# Meeting a Strand Edge Among Arginines: Designing a Binder for EV698_0677

The target is EV698_0677, a bacterial protein of the UPF0125 family. The site considered here sets a chemical puzzle: greasy and aromatic side chains lie beside arginines, a glutamate and exposed backbone. A binder must cover the greasy parts without leaving the charged and polar ones unsatisfied.

Every structure here is a computed model, and whether a change helps or harms binding was also judged by computation, not measured.

Target sequence: MVNKPMITVEVAYALPSDQRLISLDLPSGATAREAIQQSGLLAEFPGLDPAESGIGIFSQPVDLDTALNDGDRVEIYRPLQIDPKAQRRARARTQRESRQG

Starting binder sequence: MKRKPTRAERRVIRALDRLSRLMDEHTRRYQKSTSRRERARLAMLLMEATFNFDLGSNQFELFAKQGNQREVRRVLRELEAFIRKLEAN

Predicted structure:
Amino acid sequence: MVNKPMITVEVAYALPSDQRLISLDLPSGATAREAIQQSGLLAEFPGLDPAESGIGIFSQPVDLDTALNDGDRVEIYRPLQIDPKAQRRARARTQRESRQG
Amino acid sequence: MKRKPTRAERRVIRALDRLSRLMDEHTRRYQKSTSRRERARLAMLLMEATFNFDLGSNQFELFAKQGNQREVRRVLRELEAFIRKLEAN
């Protein structure tokens, strides 16, 4: 049996009132692309296109072929929304709840 | 949140508000720009900002409800680091 060192990484996808944080064990040398593929998020959200919308590791944009380190969080960004009212409504809900609480 | 927020929680609320205002400012720059390079740069920053705002606010609600002030302070640090990036760009 060939043993390859394993790393544990997280794939994160955030929505205004929801999130997915998927923990994965992958072989050392695994890429961000492989982590995203194994997360199941592309099947759950068919409209996601990480190559177009971009990805990051702890707020540092990276390529899909970037090799991951143990403990990395791969962040999947959403396509830019140009409708400020929709984003403002999501932000207002968070601020309103804090103020009214 | 019905209870009195802690100092750290108030700072997170202010950070989210600041991030929201910066996102509005960068959105206006994006909408007015005619430069392909500048629009691509701003689009990427705005997608990063959207991720940080959504994750930050969701994580804040979770950990504040749990009383987990250590994690609330971690959320604050992440928001502040990204705010500095956005202020510089």
């Amino acid at each position: 049996m060939v043993n390859k060192p394993m790393i544990t990484v997280e794939v994160a996808y955030a929505l205004p009132s929801d999130q997915r944080l998927i923990s994965l064990d992958l072989p050392s040398g695994a890429t961000a692309r492989e982590a995203i593929q194994q997360s199941g998020l592309l099947a759950e959200f068919p409209g996601l296109d990480p190559a177009e919308s971009g990805i990051g590791i702890f707020s540092q944009p990276v390529d899909l072929d970037t090799a991951l380190n143990d403990g990395d969080r791969v962040e999947i960004y959403r396509p830019l929304q140009i409708d400020p009212k929709a984003q403002r409504r999501a932000r207002a809900r968070t601020q309103r709840e804090s103020r009214q609480g | 949140m019905k209870r009195k927020p802690t100092r750290a929680e108030r700072r997170v609320i202010r950070a989210l508000d600041r991030l929201s205002r910066l996102m509005d400012e960068h959105t206006r720059r994006y909408q007015k720009s005619t430069s392909r390079r500048e629009r691509a740069r701003l689009a990427m920053l705005l997608m990063e900002a959207t991720f940080n705002f959504d994750l930050g606010s969701n994580q804040f609600e979770l950990f504040a409800k749990q009383g987990n002030q250590r994690e609330v302070r971690r959320v604050l640090r992440e928001l502040e680091a990204f705010i500095r990036k956005l202020e510089a760009n």

On the target, strand residues Ala12 to Leu15 lie near Glu75 and Tyr77, with Arg73 and Arg78 close by. Loops add Ser59, Pro61 and Leu80. The binder is a bundle of three helices, and its second helix lies across much of this surface.

## Trial 1: Phe51Leu and Asp54Val

Both residues sit on the binder's second helix. Phe51 packs against target Ala12, Ala14, Glu75 and Tyr77. Asp54 touches Ala14, Leu15 and Pro16 and forms a salt bridge with Arg78.

The model says this pair greatly weakens the interface with the target, so the starting design stands. No reliable pose emerges, so the new contacts cannot be read. Valine cannot pair with Arg78, and leucine lacks an aromatic ring; either loss may contribute.

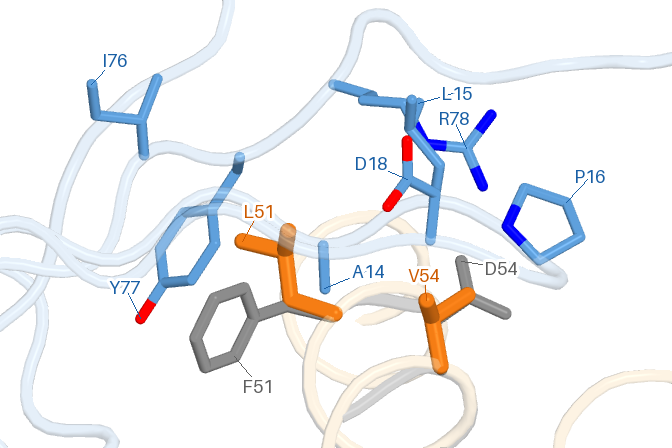
Phe51Leu and Asp54Val laid onto the earlier pose, with the old side chains gray, the new ones orange and target residues including Ala14, Tyr77 and Arg78 blue. The close-ups each come from a single predicted structure, whose polar contacts are dashed; the text goes by what most predictions agree on, which may be fewer bonds.

## Trial 2: Asp17Leu, Phe51Trp and Phe53Leu

Asp17, on the first helix, hydrogen-bonds to target Gln95. Phe51 covers the strand surface as before, while Phe53 packs against Arg91.

The triple-replacement form of the binder is predicted to grip the target far less tightly, and it is set aside. Again the model settles on no trustworthy arrangement. Tryptophan keeps the aromatic character but is larger than phenylalanine, so space at position 51 may be limited. The other two replacements could equally be at fault.

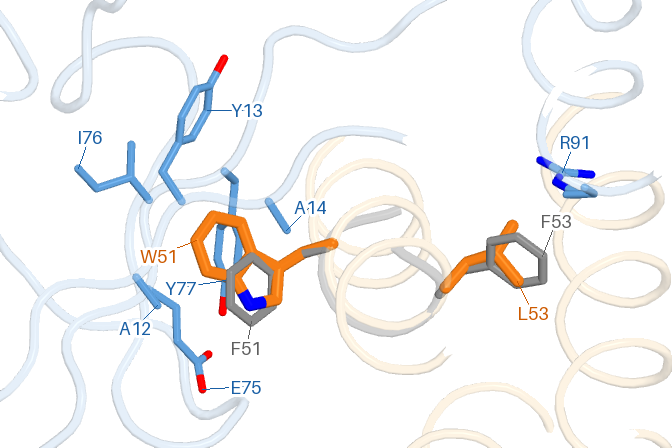
Phe51Trp and Phe53Leu laid onto the earlier pose, near target Ala12, Ala14, Tyr77 and Arg91.

## Trial 3: Asp24Met and Leu46Phe

Asp24, on the first helix, forms salt bridges with target Arg88 and Arg91. Leu46, on the second, packs against Leu80.

Predicted binding of the target by this binder deteriorates badly after the two replacements, and neither is kept. Phe46 still covers Leu80 and also reaches Ile82, but Met24 finds no lasting partner. The lost charge pairing probably costs more than the added greasy contact returns.

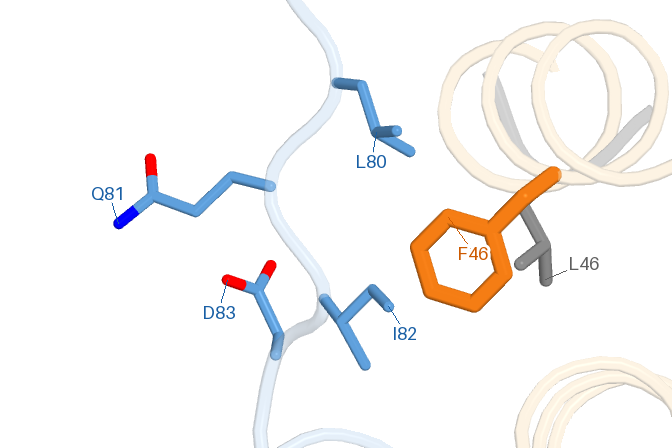
Leu46Phe beside target Leu80, Gln81 and Ile82.

## Trial 4: Leu46Val and Met47Arg

These neighbors lie on the second helix. Leu46 packs against target Leu80; Met47 touches Ser53, Arg78, Pro79 and Leu80.

Leu46Val with Met47Arg is predicted to improve binding. Both replacements are carried forward in a new best design. Val46 keeps its contact with Leu80, while Arg47 touches Ser53, Tyr77 and Leu80 and no longer rests on Arg78. Moving away from a like charge makes sense for arginine, but the contacts do not explain the gain itself.

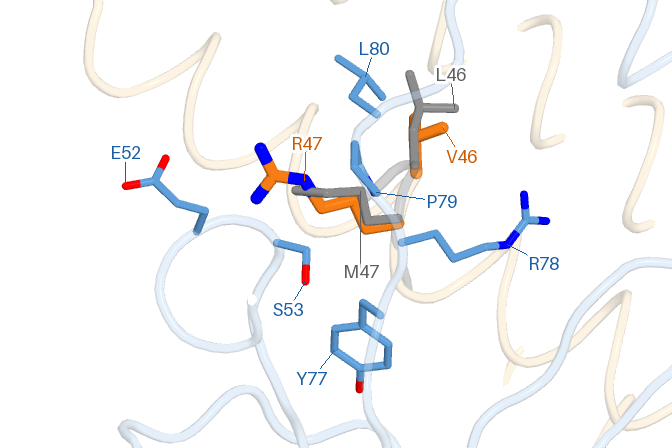
Met47Arg and Leu46Val near target Ser53, Tyr77, Arg78 and Leu80.

## Trial 5: Thr27Val, Gln59Tyr and Glu78Ile

Thr27, on the first helix, has no lasting target contact. Gln59, on the second, hydrogen-bonds to target Gln19, and Glu78, on the third, forms a salt bridge with Arg73.

Against the target, this variant is predicted to perform worse than the best design so far, which remains in place. Val27 gains contact with Ile82, and Tyr59 packs on Gln19 and Leu21. Ile78, however, touches nothing steadily. Losing the charge partner for Arg73 is a plausible cause, though not an isolated one.

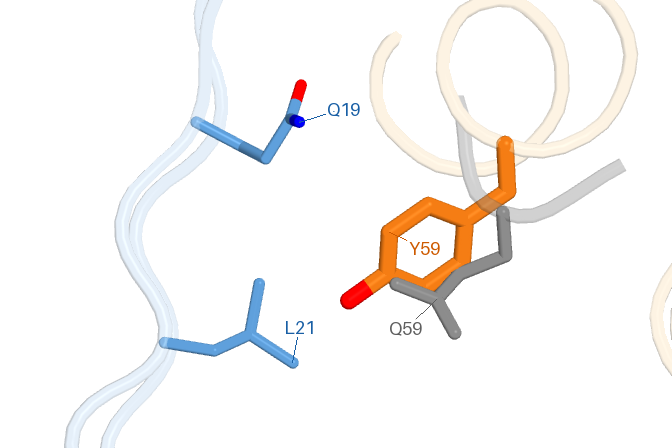
Gln59Tyr beside target Gln19 and Leu21.

## Trial 6: Phe53Val and Asn58Gln

Phe53 now only grazes target Thr94. Asn58, further along the second helix, hydrogen-bonds to the backbone of Leu15 and Asp18 and packs on Ser17.

The model says the pair weakens the interface with the target, and the best design is unchanged. Gln58 retains those hydrogen bonds, adds one to the backbone of Pro16, and touches Asp18 and Gln19 as well. Val53 makes no lasting contact. The contacts offer no clear reason for the decline.

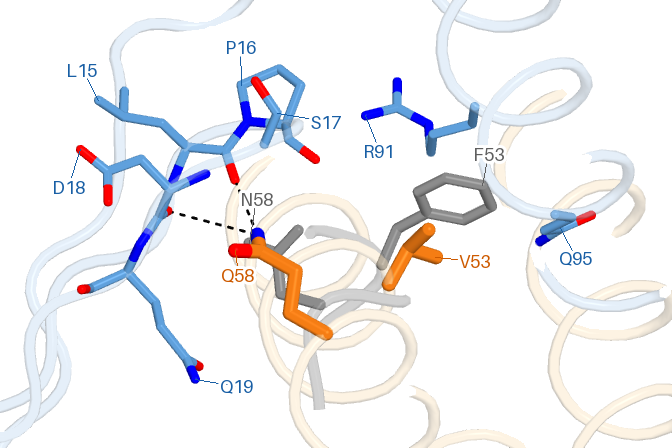
Asn58Gln and Phe53Val near target Leu15, Ser17, Asp18 and Arg91.

## Trial 7: Asp17Arg and Phe51Glu

In the current best design, Asp17 has no steady target contact. Phe51 still packs against target Ala12, Ala14, Glu75 and Tyr77.

The Asp17Arg, Phe51Glu form is predicted to grip the target much less tightly and is not adopted. The model offers no dependable pose. A negative charge at position 51 would suit neither the greasy surface nor nearby Glu75, which probably matters, though the change at position 17 came with it.

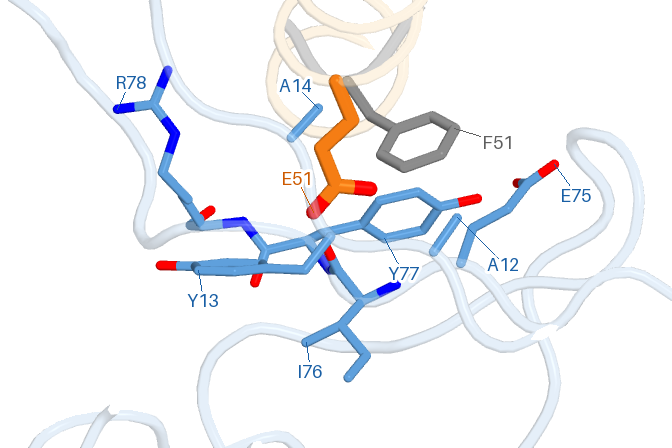
Phe51Glu laid onto the earlier pose, near target Ala12, Ala14, Glu75 and Tyr77.

## Trial 8: Phe51Ala and Leu62Lys

Phe51 is the same strand-facing aromatic residue. Leu62, near the end of the second helix, has no lasting target contact.

After these replacements, predicted binding of the target by this binder deteriorates sharply; the previous best carries on. The complex cannot be placed with confidence. Alanine is too small to fill phenylalanine's space, a likely contributor, although Leu62Lys is not tested separately.

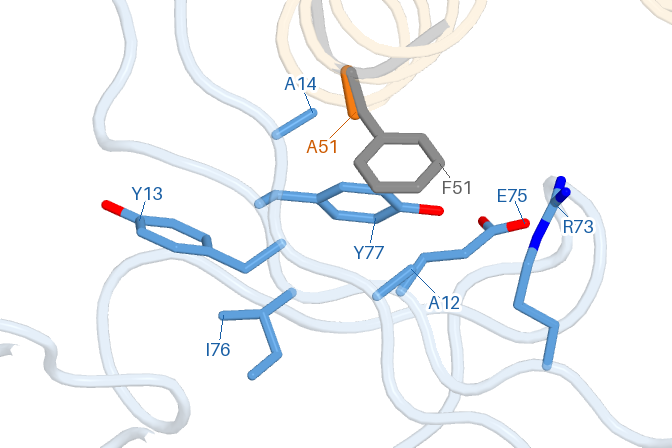
Phe51Ala laid onto the earlier pose, near target Ala12, Ala14, Glu75 and Tyr77.

## Trial 9: Ser57Gly and Phe82Met

Ser57, on the second helix, makes no steady target contact. Phe82, on the third, packs against target Ser59.

Ser57Gly with Phe82Met is predicted to weaken binding, and both are dropped. Met82 only skims Ser59, and Gly57 still touches nothing. Arg47 also loses Leu80, and Leu55 loses Leu21. Glycine tends to loosen helices, so either replacement could be responsible.

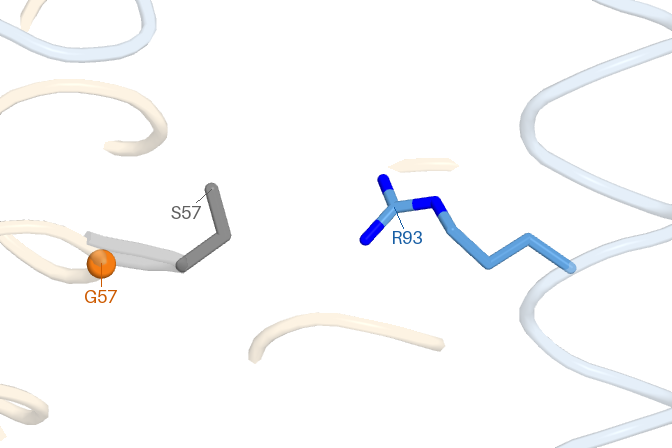
Ser57Gly with target Arg93 nearby.

## Trial 10: Phe60Leu and Phe82Lys

Phe60, on the second helix, has no lasting target contact. Phe82 packs against target Ser59.

Against the target, the Phe60Leu, Phe82Lys variant is predicted to perform far worse than the best design so far, which is retained. Lys82 still touches Ser59 and forms a salt bridge with Glu75, but it also sits near the like charge of Arg73. Meanwhile Asn52 loses its hydrogen bond to Ser59. The new charge may disturb more than it secures.

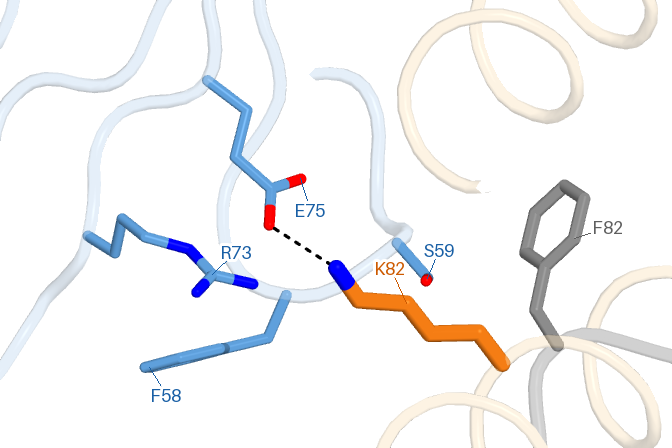
Phe82Lys near target Ser59, Arg73 and Glu75.

## Trial 11: Phe60Thr and Glu61Lys

Phe60 remains without a steady target contact. Its neighbor Glu61 lies near target Glu97, a pairing of like charges.

The model says this pair leaves the interface with the target essentially intact. With no clear gain, neither replacement is carried forward. Lys61 turns the repulsion into a salt bridge with Glu97, but Arg47 loses Leu80 and Leu55 loses Leu21. These losses may offset the better charge match.

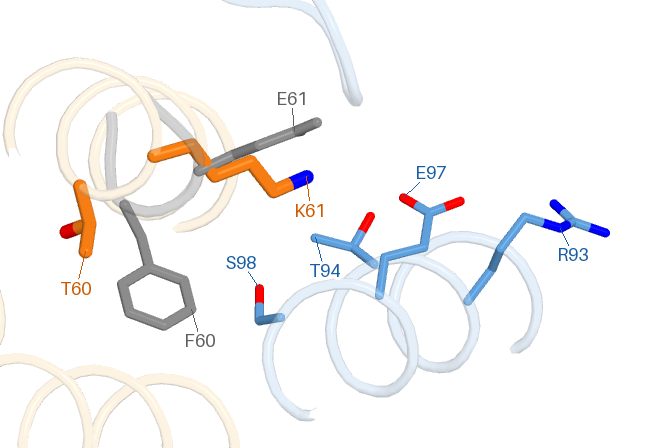
Glu61Lys and Phe60Thr near target Arg93, Thr94 and Glu97.

## Trial 12: Thr27Val, Glu48Asp and Leu55Gln

Thr27 has no steady target contact. On the second helix, Glu48 packs against target Pro61 and Tyr77, and Leu55 against Leu21.

The triple-replacement form is predicted to grip the target far less tightly, leaving the best design as it was. No credible pose is available for comparison. Polar glutamine is a poorer match than leucine for greasy Leu21, and aspartate is shorter than glutamate; the trial cannot apportion the damage.

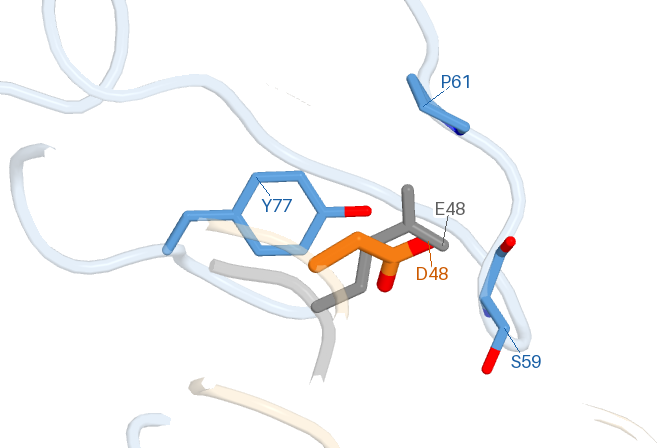
Glu48Asp near target Ser59, Pro61 and Tyr77.

## Trial 13: Glu48Tyr and Asn58Tyr

Glu48 rests on target Pro61 and Tyr77. Asn58 hydrogen-bonds to the backbone of Leu15 and Asp18 and packs on Ser17.

Predicted binding of the target by this binder deteriorates greatly after the two tyrosines go in, so neither stays. Tyr48 keeps its predecessor's contacts. Tyr58 packs on Ser17, Asp18 and Gln19 but loses both backbone hydrogen bonds, the likelier weakness.

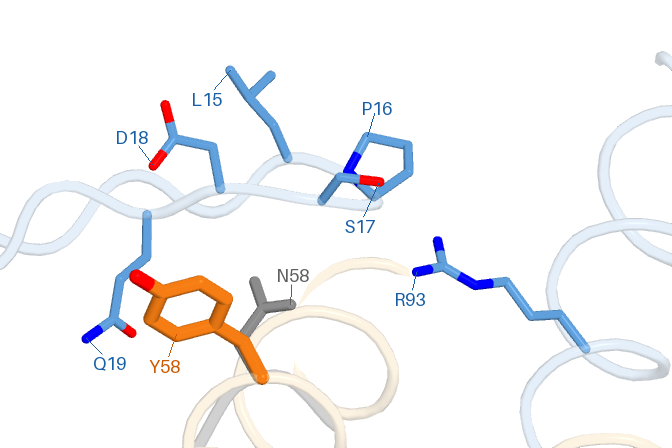
Asn58Tyr near target Leu15, Ser17, Asp18 and Gln19.

## Trial 14: Gln31Leu, Arg47Ile and Glu48Met

Gln31, on the first helix, just brushes target Ile82. Arg47 packs against Ser53, Tyr77 and Leu80, and Glu48 against Pro61 and Tyr77.

Gln31Leu, Arg47Ile and Glu48Met together are predicted to improve binding, and all three are carried forward. Ile47 keeps Tyr77 and Leu80, while Met48 adds Ser59 to its earlier contacts. Leu31 has no steady partner. Uncharged side chains probably suit this greasy patch better, though the individual contributions remain unknown.

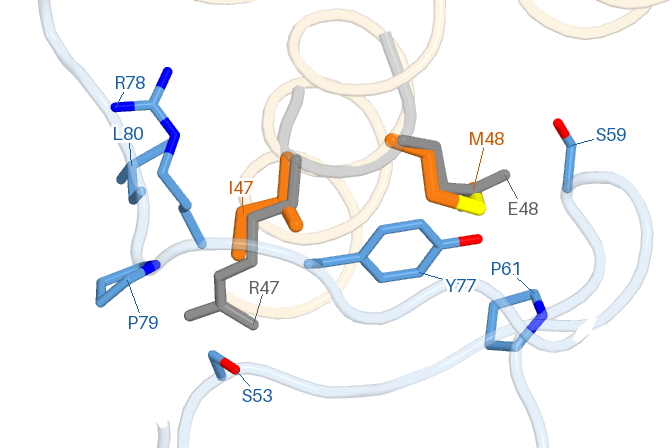
Arg47Ile and Glu48Met near target Ser59, Pro61, Tyr77 and Leu80.

## Trial 15: Ile47Asp and Asp54Ile

Ile47 packs on target Tyr77 and Leu80. Asp54 touches Ala14, Leu15 and Pro16 and pairs with Arg78.

Against the target, this variant is predicted to perform far worse than the best design so far, which stays unchanged. The binder shifts its pose. Asp47 hydrogen-bonds to the backbone of Leu80, while Ile54 keeps the greasy contacts but loses the salt bridge. Leaving Arg78 without that partner is a likely part of the cost.

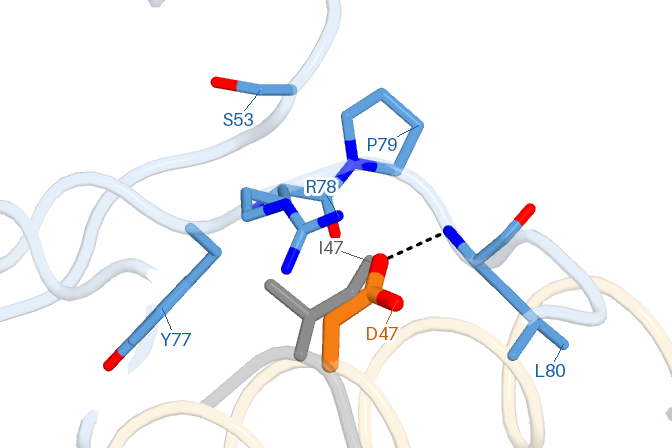
Ile47Asp near target Tyr77, Arg78, Pro79 and Leu80.

## Trial 16: Ile47Arg and Met48Pro

Ile47 covers target Tyr77 and Leu80; Met48 covers Ser59, Pro61 and Tyr77.

The model says the pair weakens the interface with the target, so isoleucine and methionine remain. Arg47 hydrogen-bonds to the backbone of Ser53 but no longer packs on Leu80. Pro48 preserves Met48's contacts, yet proline fits poorly within a helix, which may explain some of the loss.

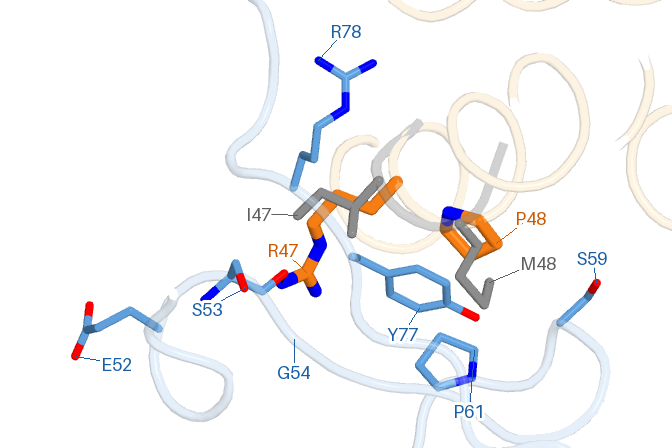
Ile47Arg and Met48Pro near target Ser53, Ser59, Pro61 and Tyr77.

## Trial 17: Asn58Asp and Glu78Ser

Asn58 hydrogen-bonds to the backbone of target Leu15 and Asp18. Glu78 forms a salt bridge with Arg73.

The Asn58Asp, Glu78Ser form is predicted to grip the target far less tightly, and neither replacement is retained. Asp58 keeps the hydrogen bond to Asp18's backbone but loses the one to Leu15. Ser78 has no steady contact, so Arg73 loses its charge partner. Both losses may count.

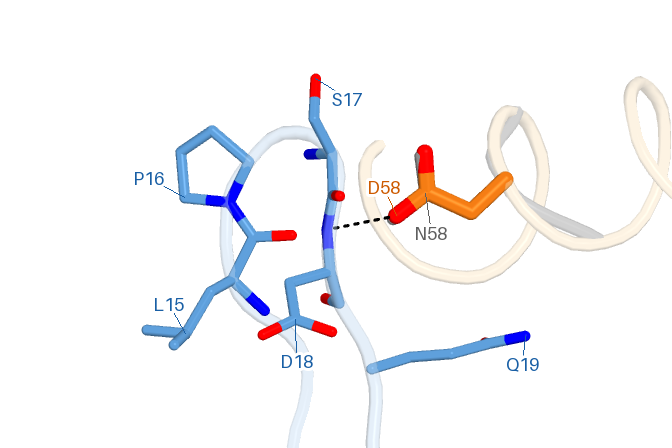
Asn58Asp near target Leu15, Ser17 and Asp18, with the old binder laid onto the new pose.

## Trial 18: Phe51His and Asp54Arg

Phe51 packs against target Ala12, Tyr13, Ala14, Glu75 and Tyr77. Asp54 contacts Ala14, Leu15 and Pro16 and pairs with Arg78.

Predicted binding of the target by this binder deteriorates severely after the pair is introduced, and the best design holds. The pose shifts, His51 finds no lasting contact, and Arg54 merely grazes Arg78. Like charges there probably repel, while histidine is more polar than phenylalanine.

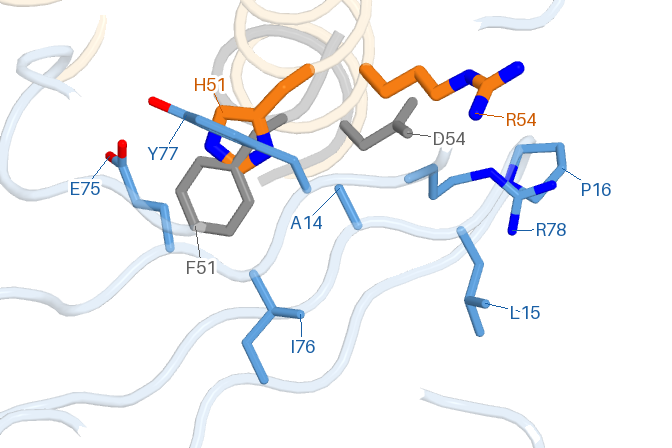
Phe51His and Asp54Arg near target Ala14, Leu15, Tyr77 and Arg78.

## The resulting design

The overall best is the design from trial 14. It differs from the start by Gln31Leu, Leu46Val, Met47Ile and Glu48Met, and is predicted to bind far better.

Final binder sequence: MKRKPTRAERRVIRALDRLSRLMDEHTRRYLKSTSRRERARLAMLVIMATFNFDLGSNQFELFAKQGNQREVRRVLRELEAFIRKLEAN

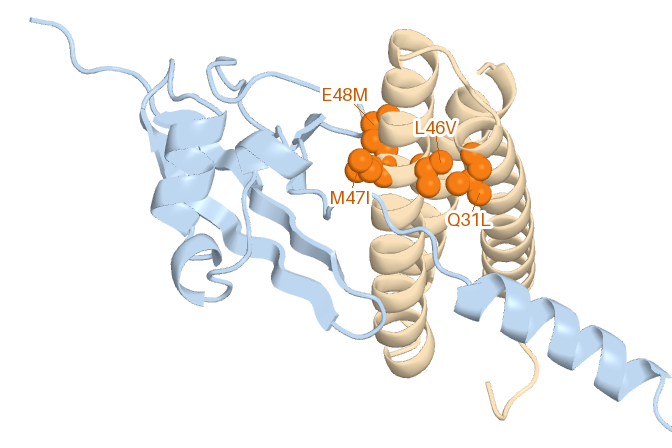
The whole final complex, with the target pale blue, the binder pale orange and the changed side chains shown as orange spheres.

## What this target wants from a binder

The predictions favor a second helix that combines greasy cover with a few precise polar contacts. At position 51, they favor phenylalanine against the target's strand surface: leucine, tryptophan, glutamate, alanine and histidine all appear in much weaker variants. Each had a companion replacement, so the pattern is suggestive, not proof.

At position 54, aspartate is favored as the partner for target Arg78; valine, isoleucine and arginine all accompany large predicted losses. At position 58, asparagine is the best choice seen. Keeping its backbone hydrogen bonds seems useful but not sufficient, since glutamine keeps them and its variant still declines.

Near target Tyr77, Pro61 and Leu80, the favored set is valine at 46, isoleucine at 47 and methionine at 48. These arrived in groups, so their separate values are unknown. Aspartate at 47 and proline at 48 are best avoided on present evidence.

On the third helix, glutamate at 78 offers Arg73 a charge partner, and phenylalanine at 82 covers Ser59. Replacements at either position accompany losses. Position 61 looks more forgiving: lysine there, alongside threonine at 60, leaves predicted binding about the same. Overall, the predictions favor matching the target's arginines with acids, covering its greasy patches with uncharged side chains of suitable size, and not assuming that an extra contact means a better binder.